# Nanobody recognition of a charged site on a DUF2849 protein

The site on this DUF2849 domain-containing protein from Gammaproteobacteria poses a problem of mixed polarity. A helix rich in carboxylates lies beside loops that present arginines, histidines and exposed backbone. A binder that covers these groups must make up for the water it strips from them.

Target sequence: MKKLLVIRNQNNHYLGRHGEWLDGSHVSALFRTEHRDAALNELFETNIRDFDLRGEILECEIDKHGYPVVELINPIAAVPDAMPATERAGGEALADDNTAT

Starting nanobody: QVQLVESGGGSVQAGGSLRLSCVASGDTDSIYAVGWFRQAPGKEREGVAALKRTFGRTYYADSVKGRFTVSLDNAKNTVYLQMNSLKPEDTALYYCAASSLGLYYFLEPEEYKYWGQGTQVTVSA

Computed backbone of the complex, before any changes:
């Protein structure tokens, strides 16, 4: 039975393969490895850049396509959906405040 | 799926220079690390240089440190190996390889899943 290792921080976000923190909704973007020493080294290098990091290495199942199975615990919110401040023509809904990719 | 194509090999006299190129295509955003490997006749394939995309860290075999430089052009999806002060013992078939998984041993060929066909480098005494 094969397992993958991923790295999760104190905000329940997962390390991306470019060094960013992600909520896990796009599993193909996550740093992942079969080797604990690779995971330990990546956590160490990340922690050098972020002294406040409280990270952990997690084992996860592998789906049929080879991607890690992780939980979406703390979704990264899009921009707030608060009501738009201004109306122009008495009309609509201003676009939701979506974060660009 | 990632495809890798090497170029830039050739023949050069000792002390000369060559630059190898490795152009990646396909799912190139999935690539975590790229390595250069070589195989001389009758020898096993060995790691030469590697680069990982997080933090841009590079790795070199002791035999090439100070003479070879690996670099990445993200816009062209191309990894380069600049080889200076070439020696006859650098003669080999040079391969580009890539991994979508995190690695600890960046110069170990068995760690890499995707491979190019290789380009020959020959250094005359």
């Amino acid at each position: 039975m094969k397992k993958l290792l991923v790295i999760r921080n104190q905000n329940n976000h997962y390390l991306g393969r470019h060094g960013e923190w992600l909520d896990g909704s796009h599993v193909s973007a996550l740093f992942r490895t079969e080797h604990r020493d690779a995971a330990l080294n990546e956590l160490f290098e990340t922690n050098i850049r972020d002294f406040d990091l409280r990270g952990e290495i997690l084992e996860c199942e592998i789906d049929k396509h080879g991607y890690p199975v992780v939980e979406l615990i703390n979704p990264i919110a899009a921009v707030p959906d608060a009501m738009p401040a201004t109306e122009r023509a008495g009309g609509e809904a201003l676009a939701d405040d979506n974060t660009a990719t | 799926q990632v495809q890798l194509v090497e170029s830039g090999g050739g023949s050069v006299q000792a002390g000369g220079s060559l630059r190898l190129s490795c152009v990646a295509s396909g799912d190139t955003d999935s690539i975590y690390a790229v390595g250069w490997f070589r195989q001389a006749p009758g020898k096993e394939r060995e790691g030469v240089a590697a680069l990982k995309r997080t933090f841009g860290r590079t790795y070199y075999a002791d035999s090439v440190k100070g003479r070879f430089t690996v670099s990445l052009d993200n816009a062209k999806n191309t990894v380069y190996l600049q080889m200076n002060s070439l020696k006859p013992e650098d003669t080999a078939l040079y391969y580009c390889a890539a991994s979508s998984l995190g690695l600890y041993y960046f110069l170990e060929p068995e760690e890499y899943k995707y491979w190019g066909q290789g380009t020959q480098v020959t250094v005359s005494a």

Numbering is sequential along each chain and follows no antibody scheme. At the start, the nanobody's CDR1 reaches target R17, F31 and E42, its CDR2 spans target H18 and the acidic helix, and its CDR3 runs from target R32 to N41.

All structures and binding changes here come from a computational model, and none is measured in the laboratory. Each step alters the reference, the best design so far, and its substitutions are carried forward only where stated.

## Step 1: G102T

G102 in CDR3 hydrogen-bonds through its backbone to target T33 and the backbone of R32. With threonine here, predicted affinity decreases sharply, and the model finds no reliable binding mode. A branched side chain probably obstructs the close approach of the two chains.

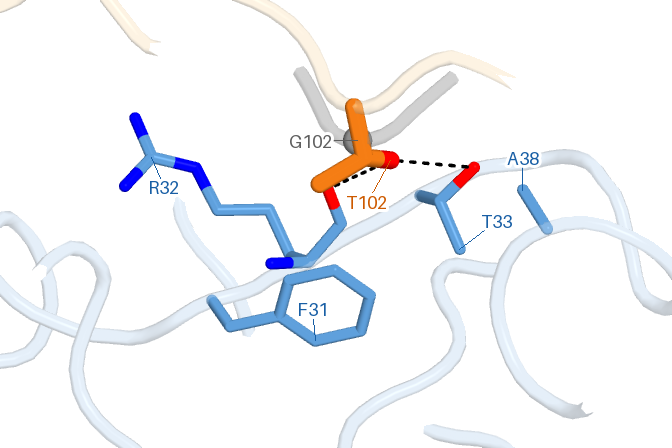
G102T beside target F31, R32, T33 and A38, with the old residue gray, the new one orange and the target blue. The close-ups each come from a single predicted structure, whose polar contacts are dashed; the text goes by what most predictions agree on, which may be fewer bonds.

## Step 2: R53L/F55Y

In CDR2, R53 rests against target H18, and F55 against E45, T46 and R49. Predicted binding is essentially unchanged, and the reference stands. L53 keeps the H18 contact, suggesting that it needs no charge, while Y55 lies against target G19 and R49.

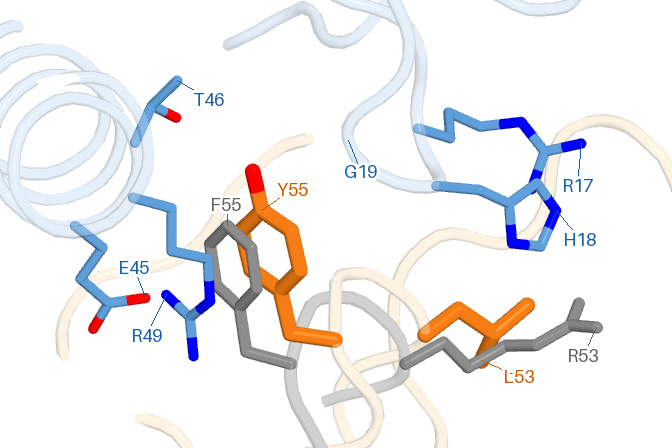
R53L/F55Y with target H18, G19, E45, T46 and R49.

## Step 3: L103M

L103 in CDR3 only grazes target A38. Methionine is expected to help, and this variant becomes the reference. M103 makes the same marginal contact, so the contacts do not explain the gain.

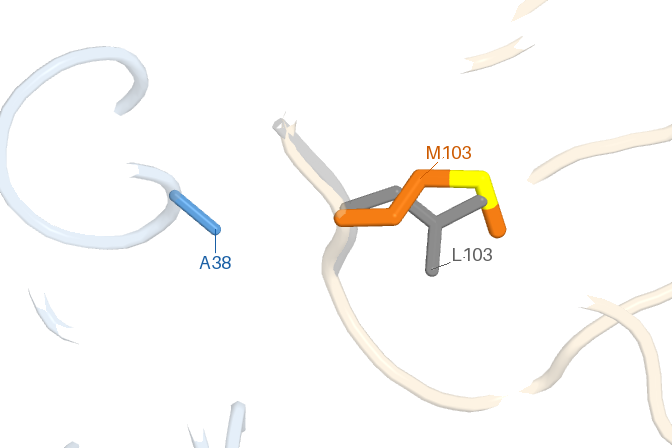
L103M next to target A38.

## Step 4: K52N

K52 in CDR2 forms salt bridges with target E42 and E45. The asparagine variant is far less likely to bind, by the model, and cannot be placed with confidence. A short, neutral amide presumably cannot replace a cation between neighboring carboxylates.

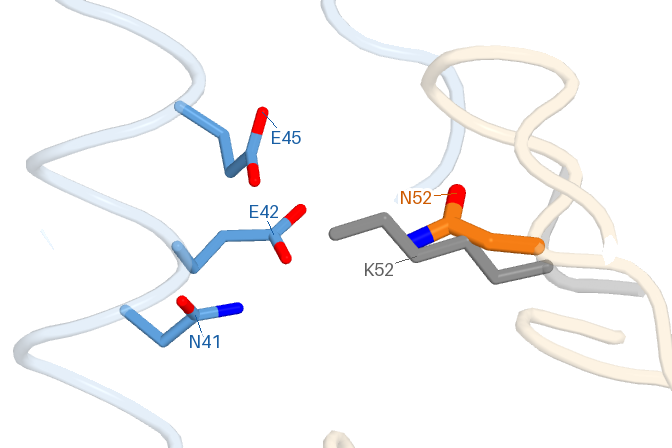
K52N facing target N41, E42 and E45.

## Step 5: Y32Q/K52R

Y32 in CDR1 lies against target R17, F31 and E42 and hydrogen-bonds to E42, one of the glutamates paired with binder K52. Predicted binding is greatly reduced, with no dependable pose. Arginine preserves the charge, so its different shape, the loss of the aromatic ring, or both may be responsible.

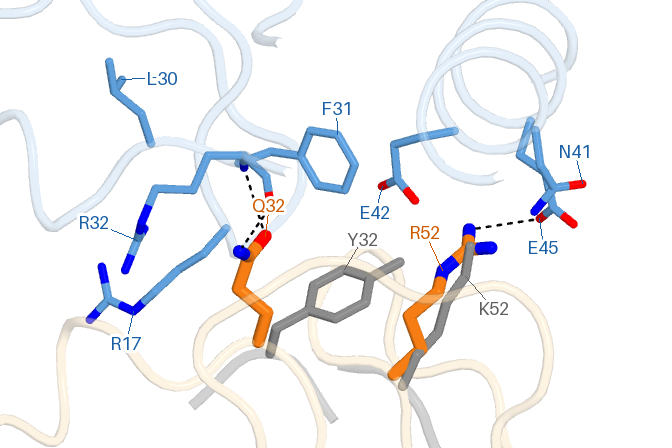
Y32Q/K52R among target R17, F31, E42 and E45.

## Step 6: R53T/Y104H

Binder R53 touches and hydrogen-bonds to target H18, while Y104 in CDR3 covers D37, A38 and N41. Predicted affinity stays about level, and neither substitution is kept. T53 retains H18 and bonds to the backbone of target R17, whereas H104 contacts only D37. Gains at the loop may offset losses at the helix.

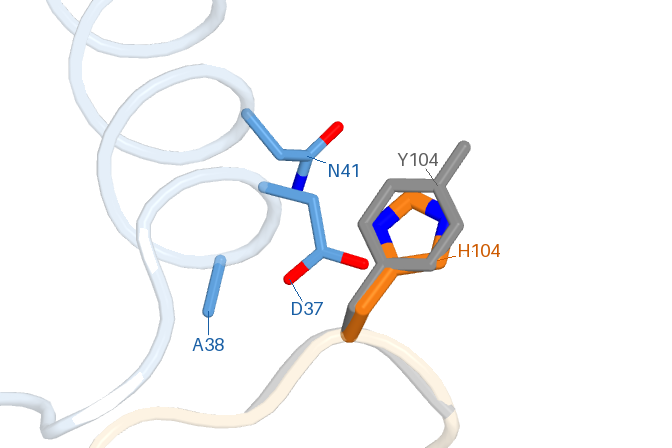
Y104H against target D37, A38 and N41.

## Step 7: R53L/S100F

Binder R53 again starts against target H18, and S100 in CDR3 brushes R32. Predicted binding is improved, and both substitutions enter the reference. L53 stays on H18, and F100 still only skims R32. Elsewhere, binder D27 gains a hydrogen bond to target Y67, while D29 gains a salt bridge and I31 a backbone hydrogen bond to target R17. Better seating of CDR1 may contribute, although similar hydrogen bonds appear in step 2 without benefit. Neither substitution can be credited alone.

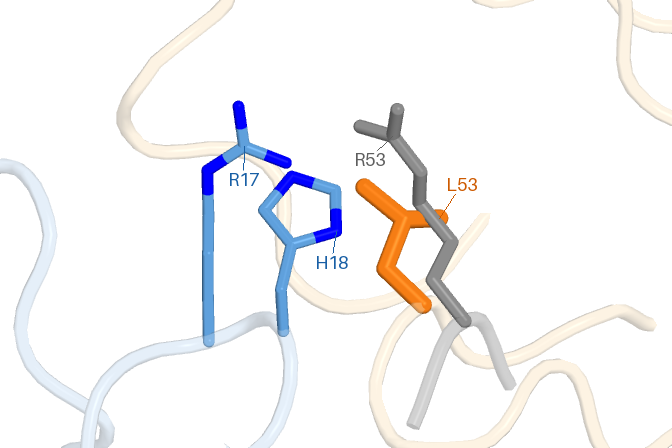
R53L beside target R17 and H18.

## Step 8: S30E/F55D

S30 in CDR1 hydrogen-bonds to target R32 and the backbone of S28, and binder F55 covers G19, E45, T46 and R49. The pair is expected to hurt severely, and no convincing complex emerges. One plausible cause is that aspartate removes a broad packing surface and puts negative charge near target E45.

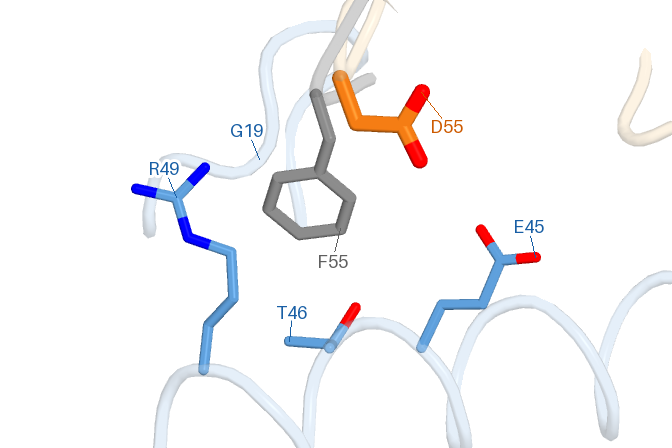
F55D laid onto the earlier design's pose, with target G19, E45, T46 and R49.

## Step 9: I31L/T54P

Binder I31 and T54 both hydrogen-bond through their backbones to target R17, and T54 also touches and bonds to E42. Predicted affinity decreases steeply. L31 scarcely reaches R17, P54 rests on target H18, and several other CDR1 contacts disappear. Proline has neither an amide hydrogen nor a hydroxyl, which may account for part of the loss.

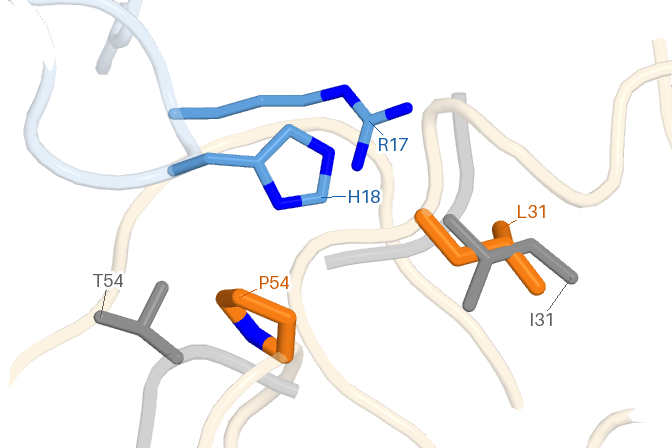
I31L/T54P near target R17 and H18, with the old binder laid onto the new pose.

## Step 10: T54L/G102S

Binder T54 links target R17 and E42, while G102 bonds to R32 and T33. By the model, this variant is much less likely to bind, and its placement is uncertain. The result fits a need for glycine at 102, as in step 1, but losing the threonine could also matter.

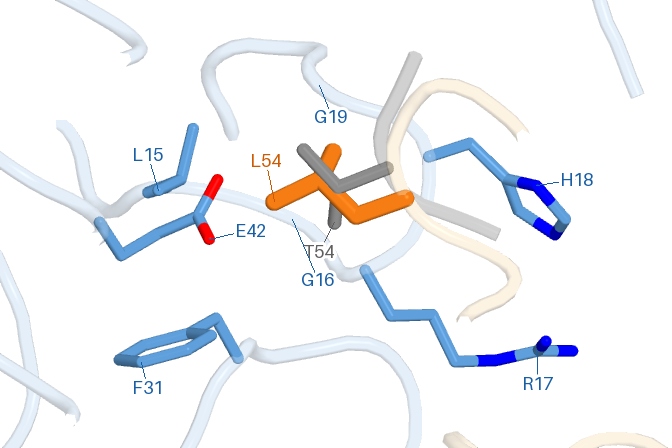
T54L amid target L15 to G19, F31 and E42.

## Step 11: Y32T/T54I

Binder Y32 and T54 each hydrogen-bond to target E42, with Y32 also against F31 and T54 bonded to R17. Predicted binding is reduced. T32 merely grazes R17, while I54 nestles among target L15, R17, H18, G19, F31 and E42. The wider packing apparently does not repay the lost ring and hydrogen bonds.

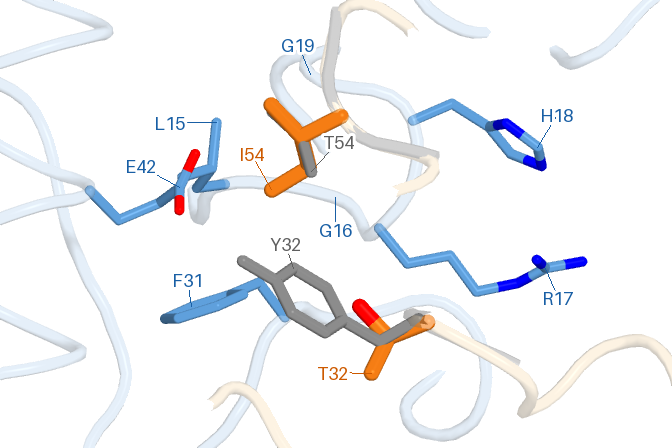
Y32T/T54I with target L15 to G19, F31 and E42.

## Step 12: S30D/L101N

Binder S30 bonds to target S28 and R32, and L101 in CDR3 lies against R32 and E34. Together the substitutions are expected to hurt. D30 forms a salt bridge with target R17 and N101 hydrogen-bonds to R32, but the CDR1 contacts gained in step 7 vanish. The new ion pair seems only to replace an old one, while leucine's packing is lost.

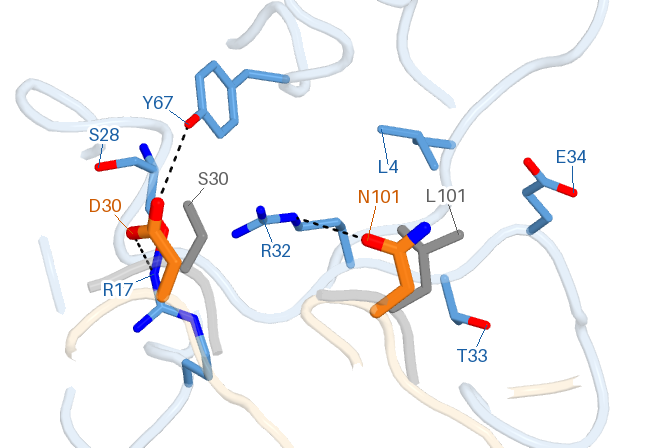
S30D/L101N with target R17, S28, R32, E34 and Y67.

## Step 13: D27R/K52H

Binder D27 hydrogen-bonds to target Y67, and K52 pairs with E42 and E45. A large decrease in predicted affinity follows, leaving no trustworthy pose. Histidine is short and mostly neutral, so it probably serves the glutamates poorly, though D27R may add to the damage.

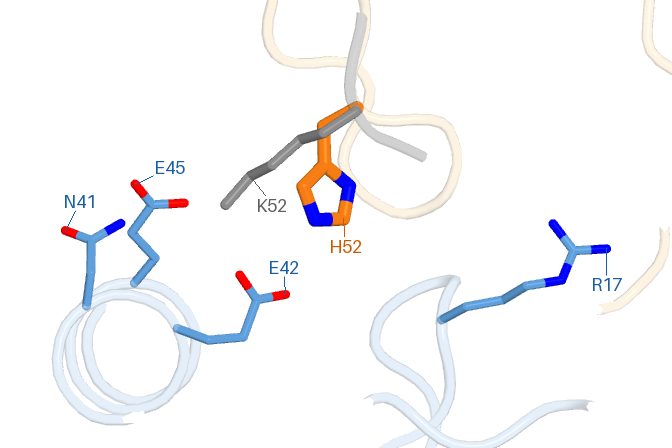
K52H laid onto the earlier design's pose, with target R17, N41, E42 and E45.

## Step 14: Y104L/F106Y

In CDR3, Y104 sits against target D37 and N41, while F106 has no persistent partner on the target. Predicted affinity increases, and the variant becomes the reference. L104 keeps both contacts, and Y106 also lacks a stable partner. Among other shifts, binder E111 regains a hydrogen bond to target H35, and binder Y32 and T54 settle against R17. Leucine may fit the helix more easily, or Y106 may support the loop; the step does not separate them.

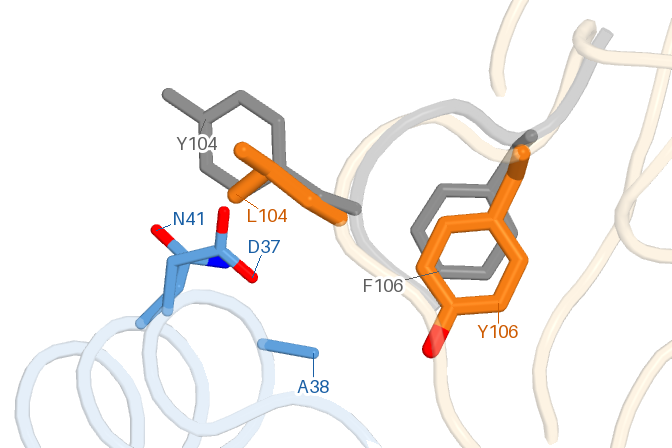
Y104L/F106Y with target D37, A38 and N41.

## Step 15: L101Q

Binder L101 lies against target R32 and E34. With glutamine in its place, predicted binding is reduced. Yet Q101 touches R32, T33 and E34 and adds hydrogen bonds to E34. These bonds probably do not cover the cost of dehydrating an amide, whereas leucine can meet the aliphatic stems of the charged residues cheaply.

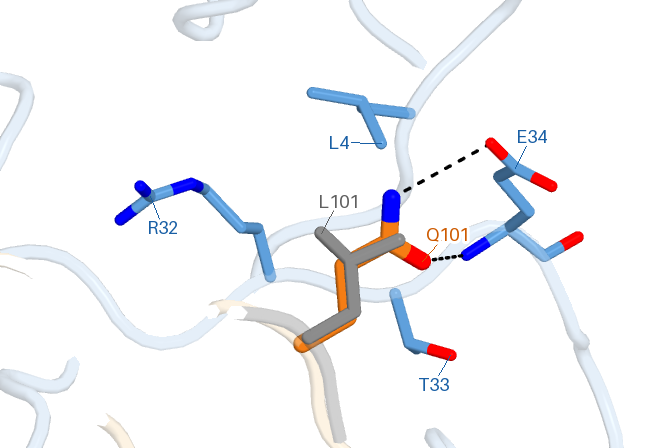
L101Q beside target L4, R32, T33 and E34.

## Step 16: D29Y/L101Q

Binder D29 bonds through its backbone to target R17, and L101 contacts R32 and E34. The variant is less likely to bind, by the model. Y29 preserves the backbone bond, and Q101 again bonds to E34. Given step 15, the glutamine could explain the loss by itself.

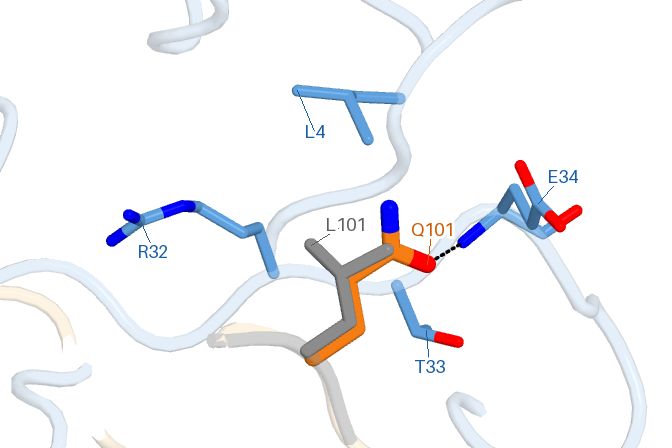
L101Q in the double variant, with target L4, R32, T33 and E34.

## Step 17: T28I/T54I

T28 in CDR1 makes no lasting target contact, while binder T54 touches R17, G19 and E42 and bonds to R17 and E42. Predicted binding is strongly reduced. I28 just reaches R17. I54 keeps the backbone bond to R17 but covers E42 without a hydrogen bond, a likely penalty for burying a carboxylate.

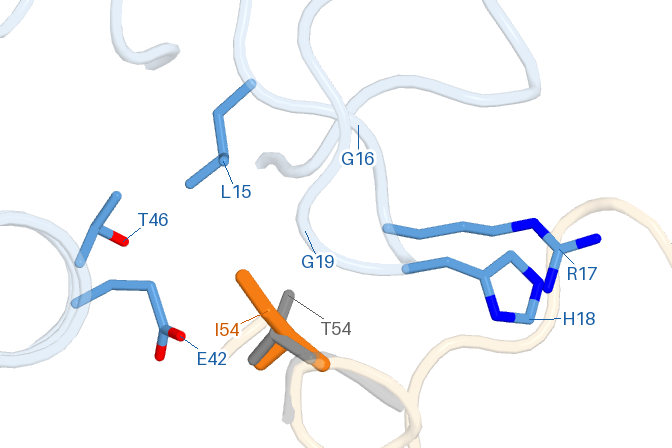
T54I with target L15 to G19, E42 and T46.

## Step 18: T54I/F100D

Binder T54 bridges target R17 and E42, and F100 lies at the fringe of R32. Predicted affinity decreases. D100 gains a salt bridge to R32, but I54 again lacks the bond to E42, and binder F55 loses contact with target E45. The ion pair may soften the loss, although its effect is not isolated.

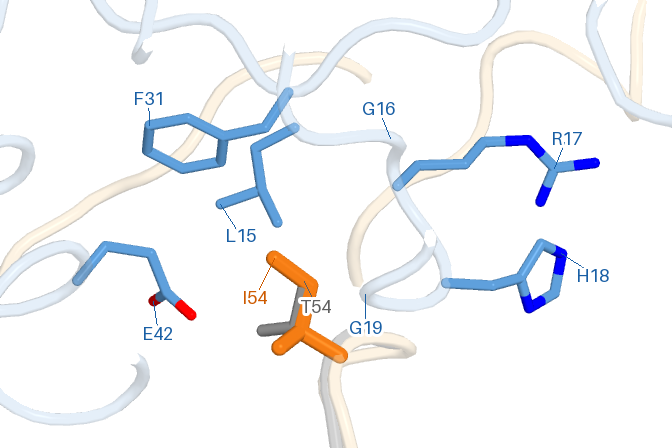
T54I surrounded by target L15 to G19, F31 and E42.

## Step 19: D29Y/T54I

Binder D29 and T54 both make backbone bonds to target R17, and T54 also bonds to E42. This combination is expected to hurt greatly. Y29 keeps its bond, while I54 packs without either of threonine's, and binder F55 again leaves target E45. Nonpolar bulk appears to be a poor exchange for the hydroxyl.

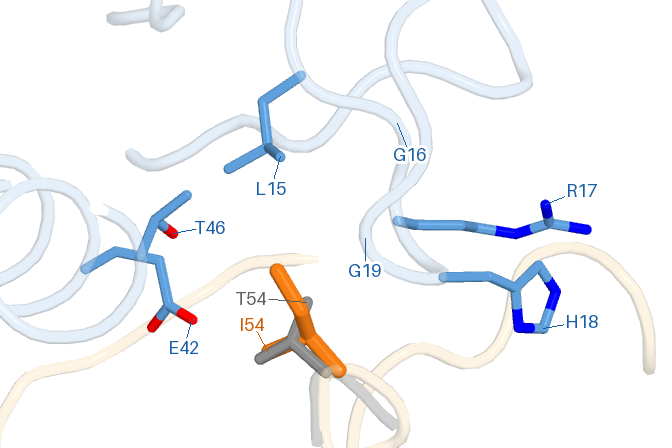
T54I near target L15 to G19, E42 and T46, with the old binder laid onto the new pose.

## The resulting design and the demands of the site

The best design is the reference from step 14, which carries R53L/S100F/L103M/Y104L/F106Y. Its predicted binding is greatly improved over the start, although confidence in the modelled interface is only moderate.

Final nanobody: QVQLVESGGGSVQAGGSLRLSCVASGDTDSIYAVGWFRQAPGKEREGVAALKLTFGRTYYADSVKGRFTVSLDNAKNTVYLQMNSLKPEDTALYYCAASFLGMLYYLEPEEYKYWGQGTQVTVSA

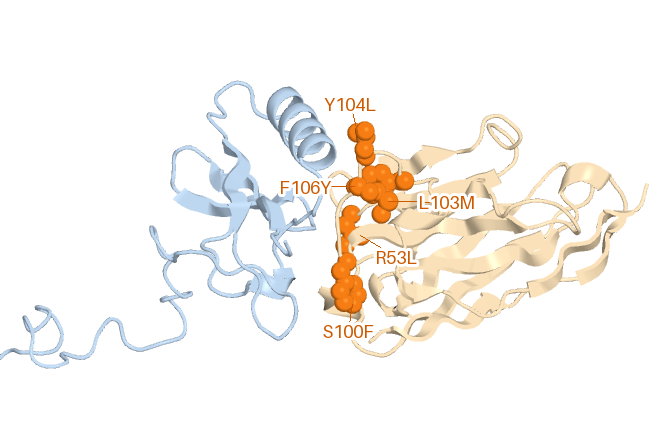
The final complex, with the target pale blue, the binder pale orange and side chains that differ from the start as orange spheres.

The predictions favor keeping the polar core that the starting nanobody already has. Lysine at binder position 52 pairs with target E42 and E45, and glycine at 102 lets CDR3 meet the backbone of target R32. Single substitutions support both choices. Binder Y32 and T54 supply hydrogen bonds to E42, and every variant that replaces either fares worse, though each also carries another substitution.

Around this core, the predictions favor nonpolar cover: leucine at binder position 101 against target R32 and E34, and an aromatic ring at 55 near R49. The modelled gains come from the margins, with methionine at 103 and the pairs L53 with F100 and L104 with Y106. The changes to avoid are adding a side chain at 102, removing the lysine at 52, trading the hydroxyl at 54 for hydrophobic bulk, putting an amide at 101 and, less certainly, placing an acid at 55.